The target is a carboxymuconolactone decarboxylase-like domain-containing protein from Sphingomonadales.

Target sequence: MEGFPVVTRDACDETQRRLWDELTLGPRGFYTGGAEARRLPDLYNAWMQFPEFGEQMLRLGDALRSNHELSGRLREIVVLTTSALLGAQVEFDFHIPFAQNEGLTEAVIDALHCGVTPPFDNVADRAVYQANVQLVREGAMTADVRDAVLDAIGHRGLMQLIAAVMLYTVTAWTTNIARVQLADDFSADPQRLKDFFAGKPET

Starting nanobody, numbered sequentially: QLQLVESGGGLVQAGGSMRLSCAASGSISDYLMGWHRQAPGKQRELVAAISPRAAAYDDSVKGRFTISRDNTKNTVYLQMNSLKVEDTAVYYCARASLPGLQPYAYWGQGTQVTVSS

Predicted starting complex, target first:
């Protein structure tokens, strides 16, 4: 007994239809199927069981991609770290190309997946990684880790880090429970996907 | 209850090679596996880890040690080359409690590796 019930557009209630139309006709339409979508990607299909929540997650994702105190590179560190910690293999694998697009090396990505100290070469990457681990494992930060994060990205960046860890925890839990295969659910230009997750303006 | 049994340890001269094996009584394919070591009077330390998709190493063994797995035999290996006296330790195999970077919960009894000068 795995996965969530498939929700079709014709079967949506009013709130589900609002989320469906946002996903397929809004900024994400280029990879969700647009006006011709027959099935949502498995992550979004799961959120159809609580579409009010799904709507807020879309707003959070939009806010994170359009605000850069937590940079696209640092967001990719957050998603890989959180996914590894929570055993979300599908989410981790989906983000590898985006992390590489942000300049993360194979050595860093491998270390993240194995729980070995990553060979980060700058202070911001290390601080965000350390804070991410503490948040997921302990629900808090030590004063020295918090201070390192504040020095690197400020209070606005710290709040973006907390929000990103929350978002990627939700997607990790959802994909673990649904046991999704994201590769089959995405049919889009790879470069456009990379630009989207980097937070670049729509062309 | 998952059991892990290490083998392959023993005495070896510095510069030599040795291969450790860790046989699991159940599936390892979805789990983080690790080789740890404990030298006399020291804390147990992670030496190498292997996940379902990648392997990574402590800096002290990088380039000398290789971790590998055979999921069909439920077995993890540690190939140790260019051994040094400071590699002398009891080597333990461990598996995480759940998929992901969960605490190592299942431990073998250990195998002694002694590197003589």
């Amino acid at each position: 007994m795995e996965g969530f019930p498939v929700v079709t557009r014709d079967a949506c209630d009013e709130t589900q239809r609002r989320l469906w139309d946002e996903l397929t006709l809004g900024p994400r339409g280029f990879y969700t199927g647009g006006a011709e979508a027959r099935r949502l990607p498995d992550l979004y299909n799961a959120w159809m069981q609580f579409p009010e929540f799904g709507e807020q997650m879309l707003r959070l994702g939009d806010a994170l991609r359009s605000n850069h105190e937590l940079s696209g590179r640092l967001r990719e560190i957050v998603v890989l770290t959180t996914s590894a910690l929570l055993g979300a293999q599908v989410e981790f694998d989906f983000h590898i190309p985006f992390a590489q697009n942000e300049g993360l090396t194979e050595a860093v990505i491998d270390a993240l997946h194995c729980g070995v100290t990553p060979p980060f070469d700058n202070v911001a990457d290390r601080a965000v990684y350390q804070a991410n681990v503490q948040l997921v494992r302990e629900g808090a930060m030590t004063a020295d880790v918090r201070d390192a994060v504040l020095d690197a990205i400020g209070h606005r960046g710290l709040m973006q880090l907390i929000a990103a860890v929350m978002l990627y925890t939700v997607t990790a839990w959802t994909t673990n429970i649904a046991r999704v295969q994201l590769a089959d659910d995405f049919s889009a230009d790879p470069q456009r996907l990379k630009d989207f997750f980097a937070g670049k303006p729509e062309t | 209850q998952l059991q892990l049994v290490e083998s392959g340890g023993g005495l070896v001269q510095a510069g030599g090679s040795m291969r450790l094996s860790c046989a699991a009584s159940g599936s390892i394919s979805d789990y983080l596996m690790g080789w740890h070591r404990q030298a006399p009077g020291k804390q147990r330390e992670l030496v190498a880890a292997i996940s379902p998709r990648a392997a990574a190493y402590d800096d002290s063994v990088k380039g000398r040690f290789t971790i590998s797995r055979d999921n069909t035999k439920n077995t993890v290996y540690l190939q140790m080359n260019s051994l040094k006296v400071e590699d002398t330790a009891v080597y333990y195999c461990a598996r995480a409690s759940l998929p992901g970077l969960q605490p190592y919960a299942y431990w073998g009894q250990g195998t002694q590796v002694t590197v003589s000068s």

The structures and outcomes here are all computed predictions, and none has been tested by experiment.

## Trial 1

Do I50P and R53K, both in CDR2, make the nanobody a weaker binder?

Prediction: Yes, far weaker, so the starting design remains the reference. Binder R53 lies against target F92 and H113 and forms a salt bridge with D93, while binder I50 only grazes target C114. The variant cannot be placed reliably. Lysine may poorly replace arginine's broad charged group, or proline may distort the backbone.

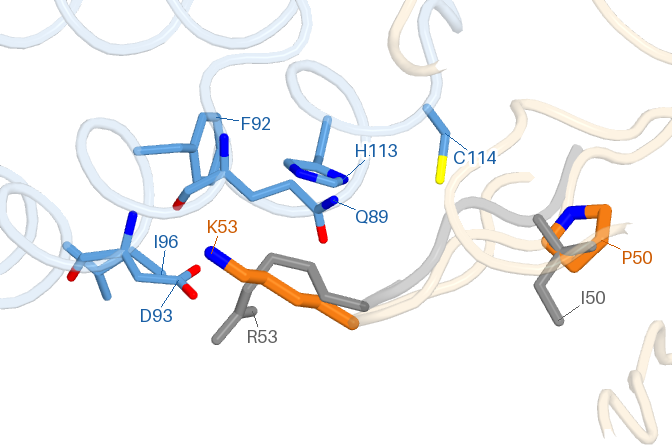
I50P and R53K overlaid on the reference pose near target D93 and H113, with old side chains gray, new ones orange and target residues blue. Each close-up shows one of several predicted models, with close polar atoms joined by dashes; only those that persist from model to model count as bonds in the text.

## Trial 2

What is the call on L32W with A55W: keep, cut or indifferent?

Prediction: Cut; binding worsens sharply. Binder L32 in CDR1 rests on target C114, and binder A55 in CDR2 skims target D110 and C114. No dependable pose emerges, perhaps because there is too little room for two tryptophans.

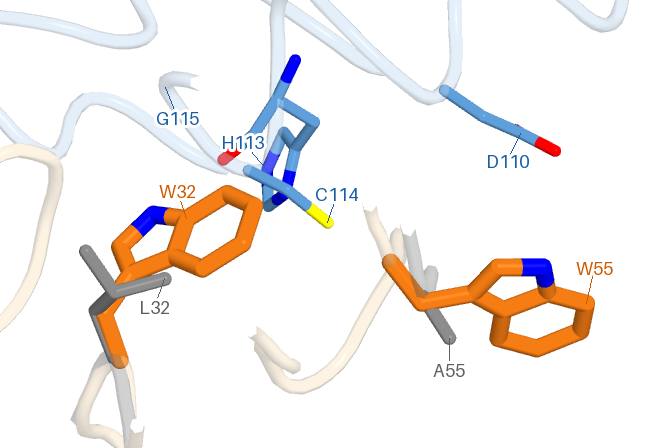
L32W and A55W overlaid on the reference pose near target D110 and C114.

## Trial 3

Say we put A54Y and A55L into CDR2. Gain, loss or no real change?

Prediction: Loss. Binder A54 fits against target D110, which binder A55 touches lightly. With both enlarged, the pose becomes uncertain, suggesting that this stretch needs small side chains.

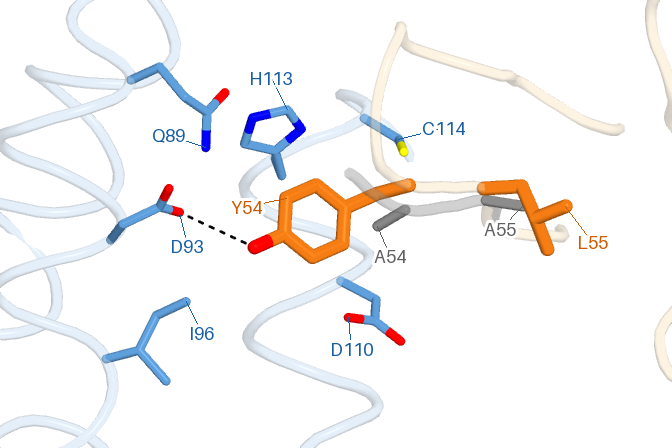
A54Y and A55L with target D110, H113 and C114.

## Trial 4

Would A49V in CDR2 and G100N in CDR3 weaken binding?

Prediction: Yes, they weaken it. Binder A49 brushes target C114 and V116, and binder G100 brushes target A84, L85 and G87. The variant has no clear placement. Added bulk or the loss of glycine's flexibility could be responsible.

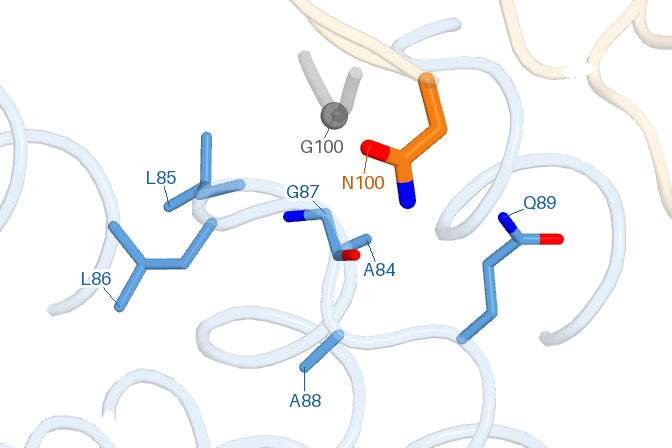
G100N overlaid on the reference pose near target A84, L85 and G87.

## Trial 5

Keep, cut or indifferent on P52Q in CDR2 with Q102M in CDR3?

Prediction: Indifferent; binding is about level, and the reference stays. Binder position 52 trades a faint contact with target H113 for one with Q89, and binder position 102 still just reaches target L85. Neither seems to contribute much in this setting.

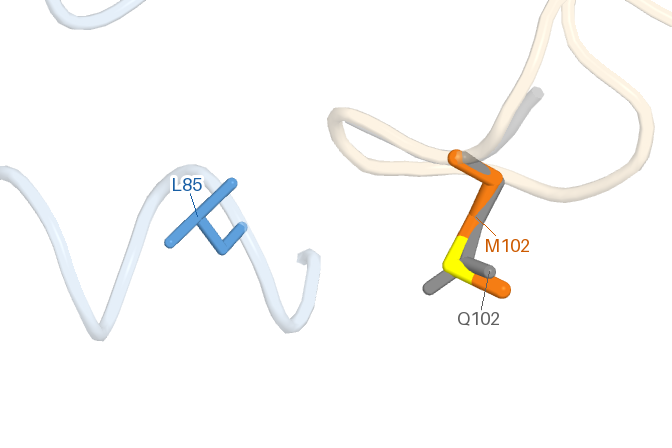
Q102M beside target L85.

## Trial 6

Suppose CDR1 carries D30L. Does binding rise, fall or hold?

Prediction: It falls. Binder D30 has no lasting contact with the target, yet the variant lacks a convincing pose. The contacts do not explain this.

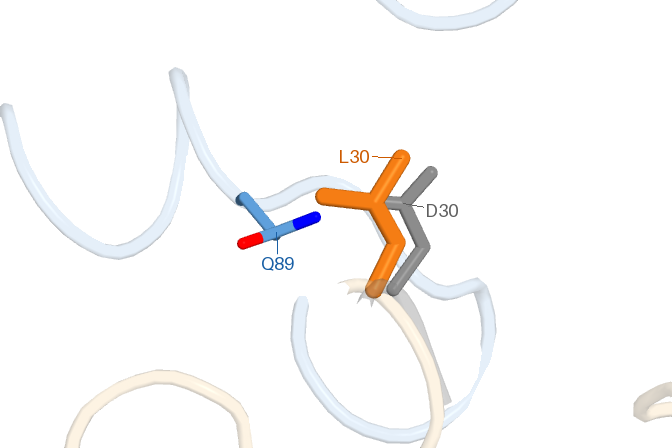
D30L overlaid on the reference pose near target Q89.

## Trial 7

Is the nanobody a weaker binder with A56S?

Prediction: Yes, weaker. In CDR2, the methyl group of binder A56 nestles among target A111, C114 and V116. Serine leaves the pose in doubt, probably because its hydroxyl is poorly suited to this nonpolar patch.

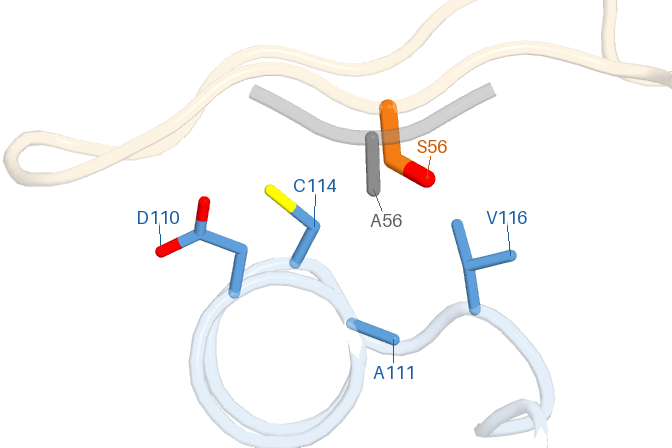
A56S with target A111, C114 and V116.

## Trial 8

How should we call L32V with S51L: keep, cut or indifferent?

Prediction: Cut; binding worsens. Binder L32 leans on target C114, and binder S51 in CDR2 hydrogen-bonds to target H113. The variant finds no reliable fit. Valine has less reach and leucine lacks serine's hydroxyl, so either edit could be the cause.

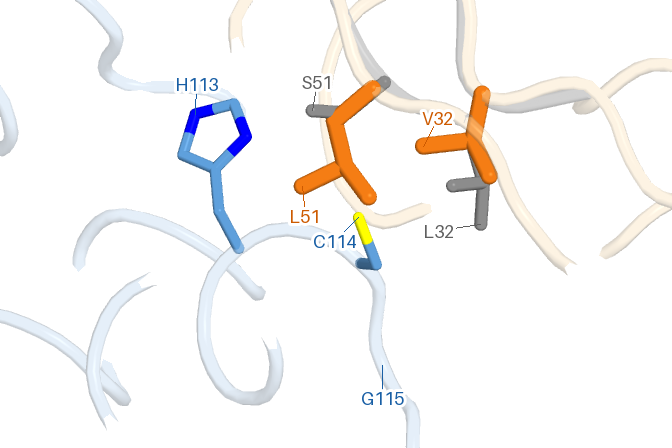
L32V and S51L overlaid on the reference pose near target H113 and C114.

## Trial 9

Say we build L101G and Q102N into CDR3. Gain, loss or no real change?

Prediction: Loss. Binder L101 sits against target A84, L85, C114 and G115, and its backbone hydrogen-bonds to A84 and R137. Binder Q102 only skims target L85. The edited pose is unresolved, possibly because glycine removes packing and loosens the loop, though Q102N may contribute.

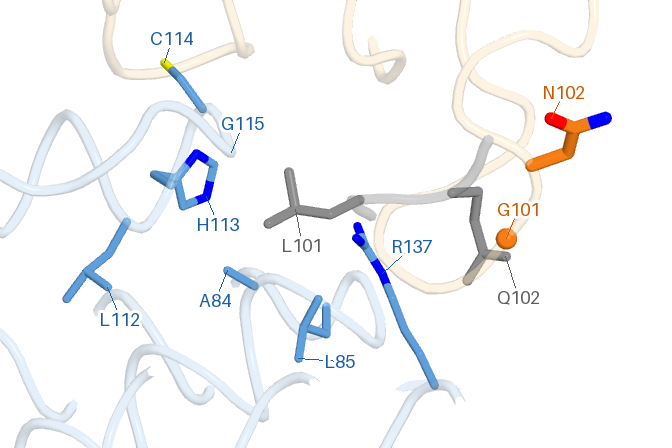
L101G and Q102N overlaid on the reference pose near target A84, L85 and R137.

## Trial 10

Does L101N make the binder weaker?

Prediction: Stronger, in fact, and this variant becomes the reference. Binder N101 retains the backbone hydrogen bond to target A84 and the packing against A84 and L85, but gives up C114, G115 and R137. A smaller polar residue may suit the nearby target backbone, although the contacts alone do not explain the gain.

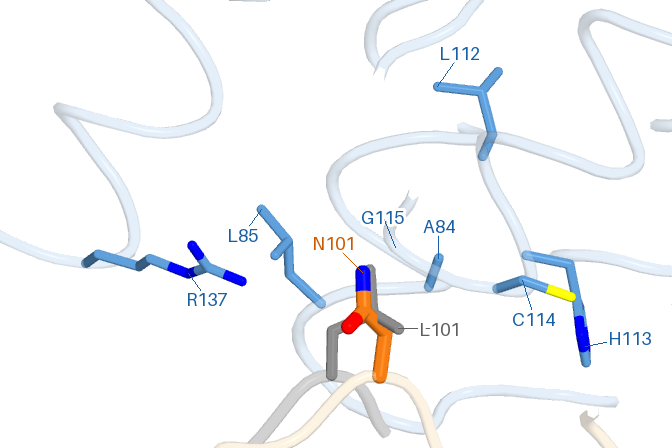
L101N with target A84, L85, C114 and R137.

## Trial 11

What about N101G: keep, cut or indifferent?

Prediction: Cut; binding is much worse. Glycine removes the side chain beside target A84 and L85, and no trustworthy pose remains. Its backbone can still hydrogen-bond, so lost packing or a floppier CDR3 seems the likelier cause.

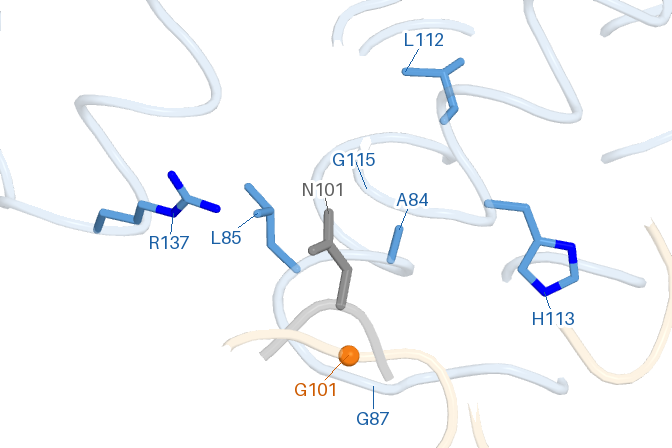
N101G with target A84 and L85.

## Trial 12

If we introduce S51L and N101I, is the result a gain, a loss or neither?

Prediction: A large loss. In the reference, binder S51 hydrogen-bonds to target H113 and binder N101 meets target A84 and L85. The variant's placement is uncertain. Leucine cannot make serine's side-chain bond, and branched isoleucine may strain CDR3, but the effects cannot be separated.

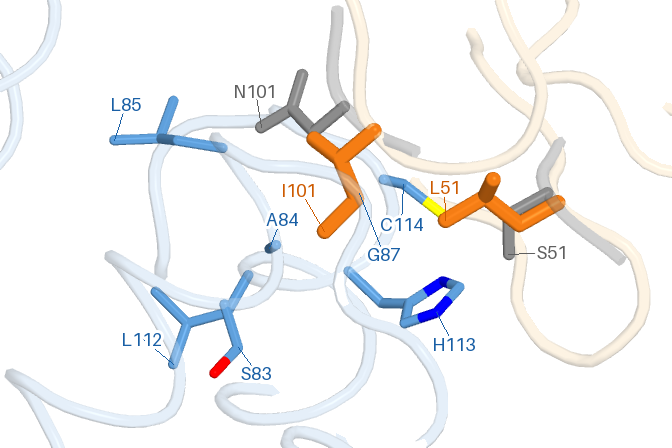
S51L and N101I overlaid on the reference pose near target A84, L85 and H113.

## Trial 13

Might A96S and A105E in CDR3 weaken binding?

Prediction: No, they strengthen it, and both join the reference. Neither position contacts the target steadily before or after, so direct contacts offer no explanation. An effect on loop shape or charge is possible.

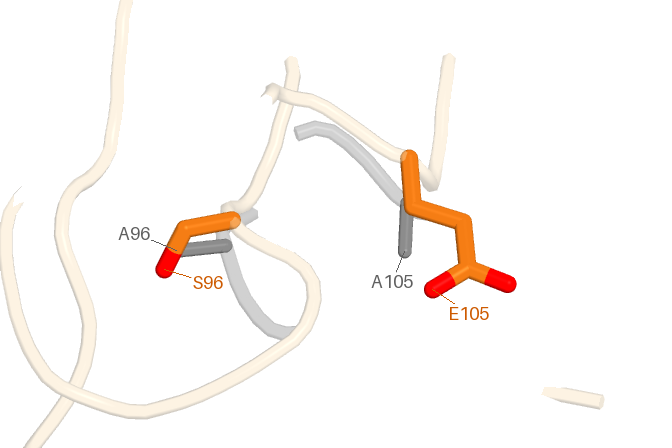
A96S and A105E, with no target residue near enough to draw.

## Trial 14

What is the verdict on Y57T in CDR2 with P103E in CDR3: keep, cut or indifferent?

Prediction: Keep; binding improves, and both enter the reference. Binder position 57 grazes target V116 either way. Binder P103 makes no stable contact, whereas E103 forms a salt bridge with target R137. Unedited binder Q102 also gains packing against target A84 and hydrogen bonds to the backbone of L112 and H113. The charge pair and a reseated CDR3 plausibly help, though neither edit is tried alone.

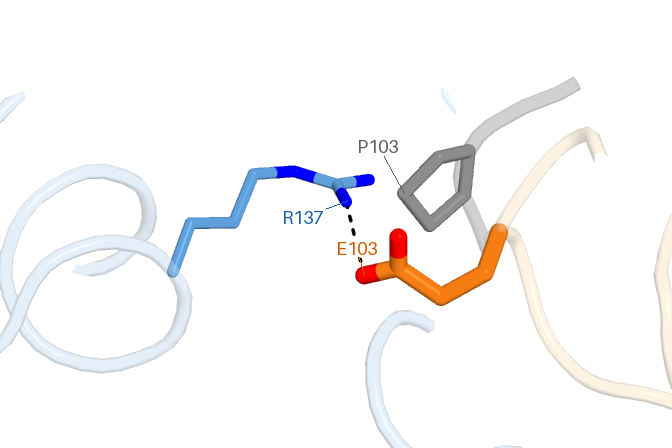
P103E beside target R137.

## Trial 15

Say we add A49K and G100S. Gain, loss or no real change?

Prediction: A large loss. Binder A49 now presses against target C114, while binder G100 lightly touches target A84, G87 and Q89. The variant has no credible pose. A long, charged lysine may not fit beside the cysteine, and serine may restrict the CDR3 turn.

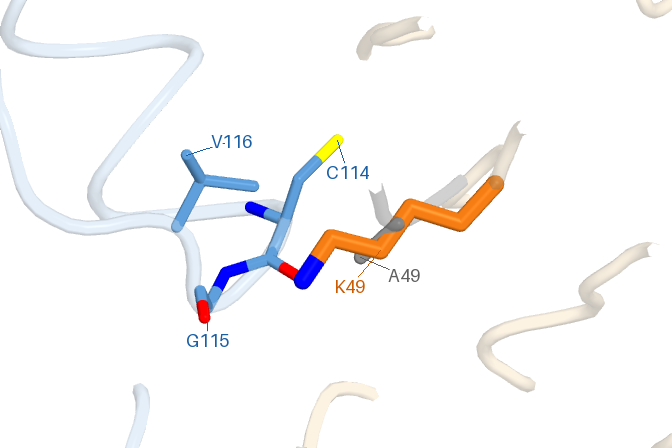
A49K with target C114, G115 and V116.

## Trial 16

Do Q102D and E103D give a weaker binder?

Prediction: Yes, weaker, so the reference stands. Binder D102 keeps contact with target L85 and takes over the salt bridge to R137, but loses the packing on A84 and the bonds to the L112 and H113 backbone. Binder D103 has no steady partner. Aspartate seems too short to reproduce the network, and it lacks glutamine's hydrogen-bond donor.

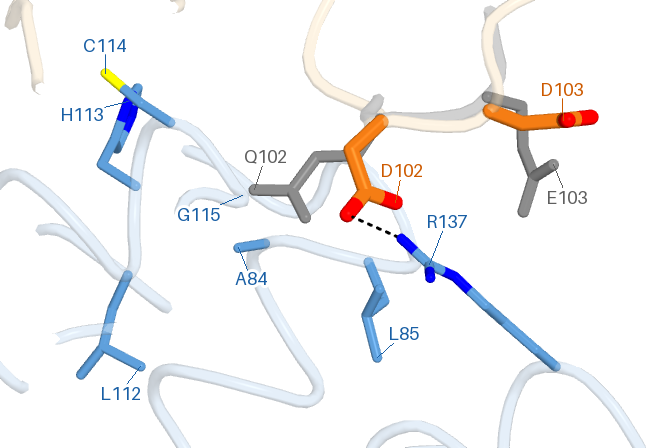
Q102D and E103D with target L85, L112, H113 and R137.

## What does this target want from a binder?

The best design comes from trial 14 and carries Y57T, A96S, L101N, P103E and A105E. It is predicted to bind far better than the start, with moderate confidence in the modelled interface.

Final sequence: QLQLVESGGGLVQAGGSMRLSCAASGSISDYLMGWHRQAPGKQRELVAAISPRAAATDDSVKGRFTISRDNTKNTVYLQMNSLKVEDTAVYYCARSSLPGNQEYEYWGQGTQVTVSS

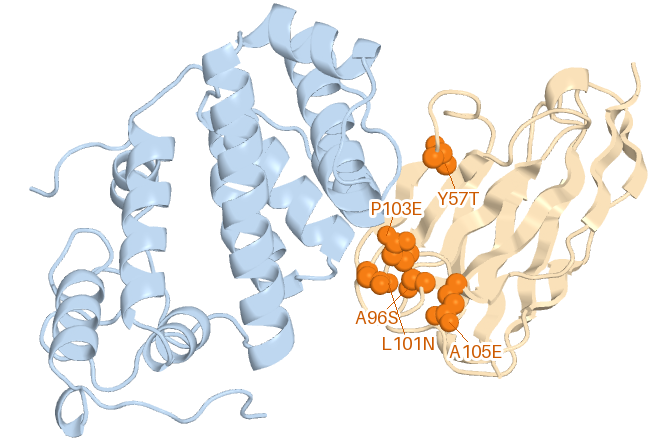
The final complex, with the target pale blue, the binder pale orange and changed side chains as orange spheres.

The predictions favor nonpolar side chains around target A111, C114 and V116, supplied by binder L32, A49, A56 and framework L46, with a small binder A54 against target D110. They also favor retaining the hydroxyl of binder S51 for target H113 and the charge of binder R53 for target D93, although those two positions change only in paired edits.

In CDR3, they favor asparagine over leucine or glycine at 101, a glutamine at 102 that can bond to the backbone of target L112 and H113, and a glutamate at 103 long enough to reach target R137. Binder S96 and E105 help as a pair without steady contact.

They argue against serine at binder position 56, glycine at 101 and leucine at 30. On the weaker evidence of paired edits, they also discourage enlarging binder positions 32, 49, 51, 54, 55 and 100, placing proline at 50, or shortening 102 and 103.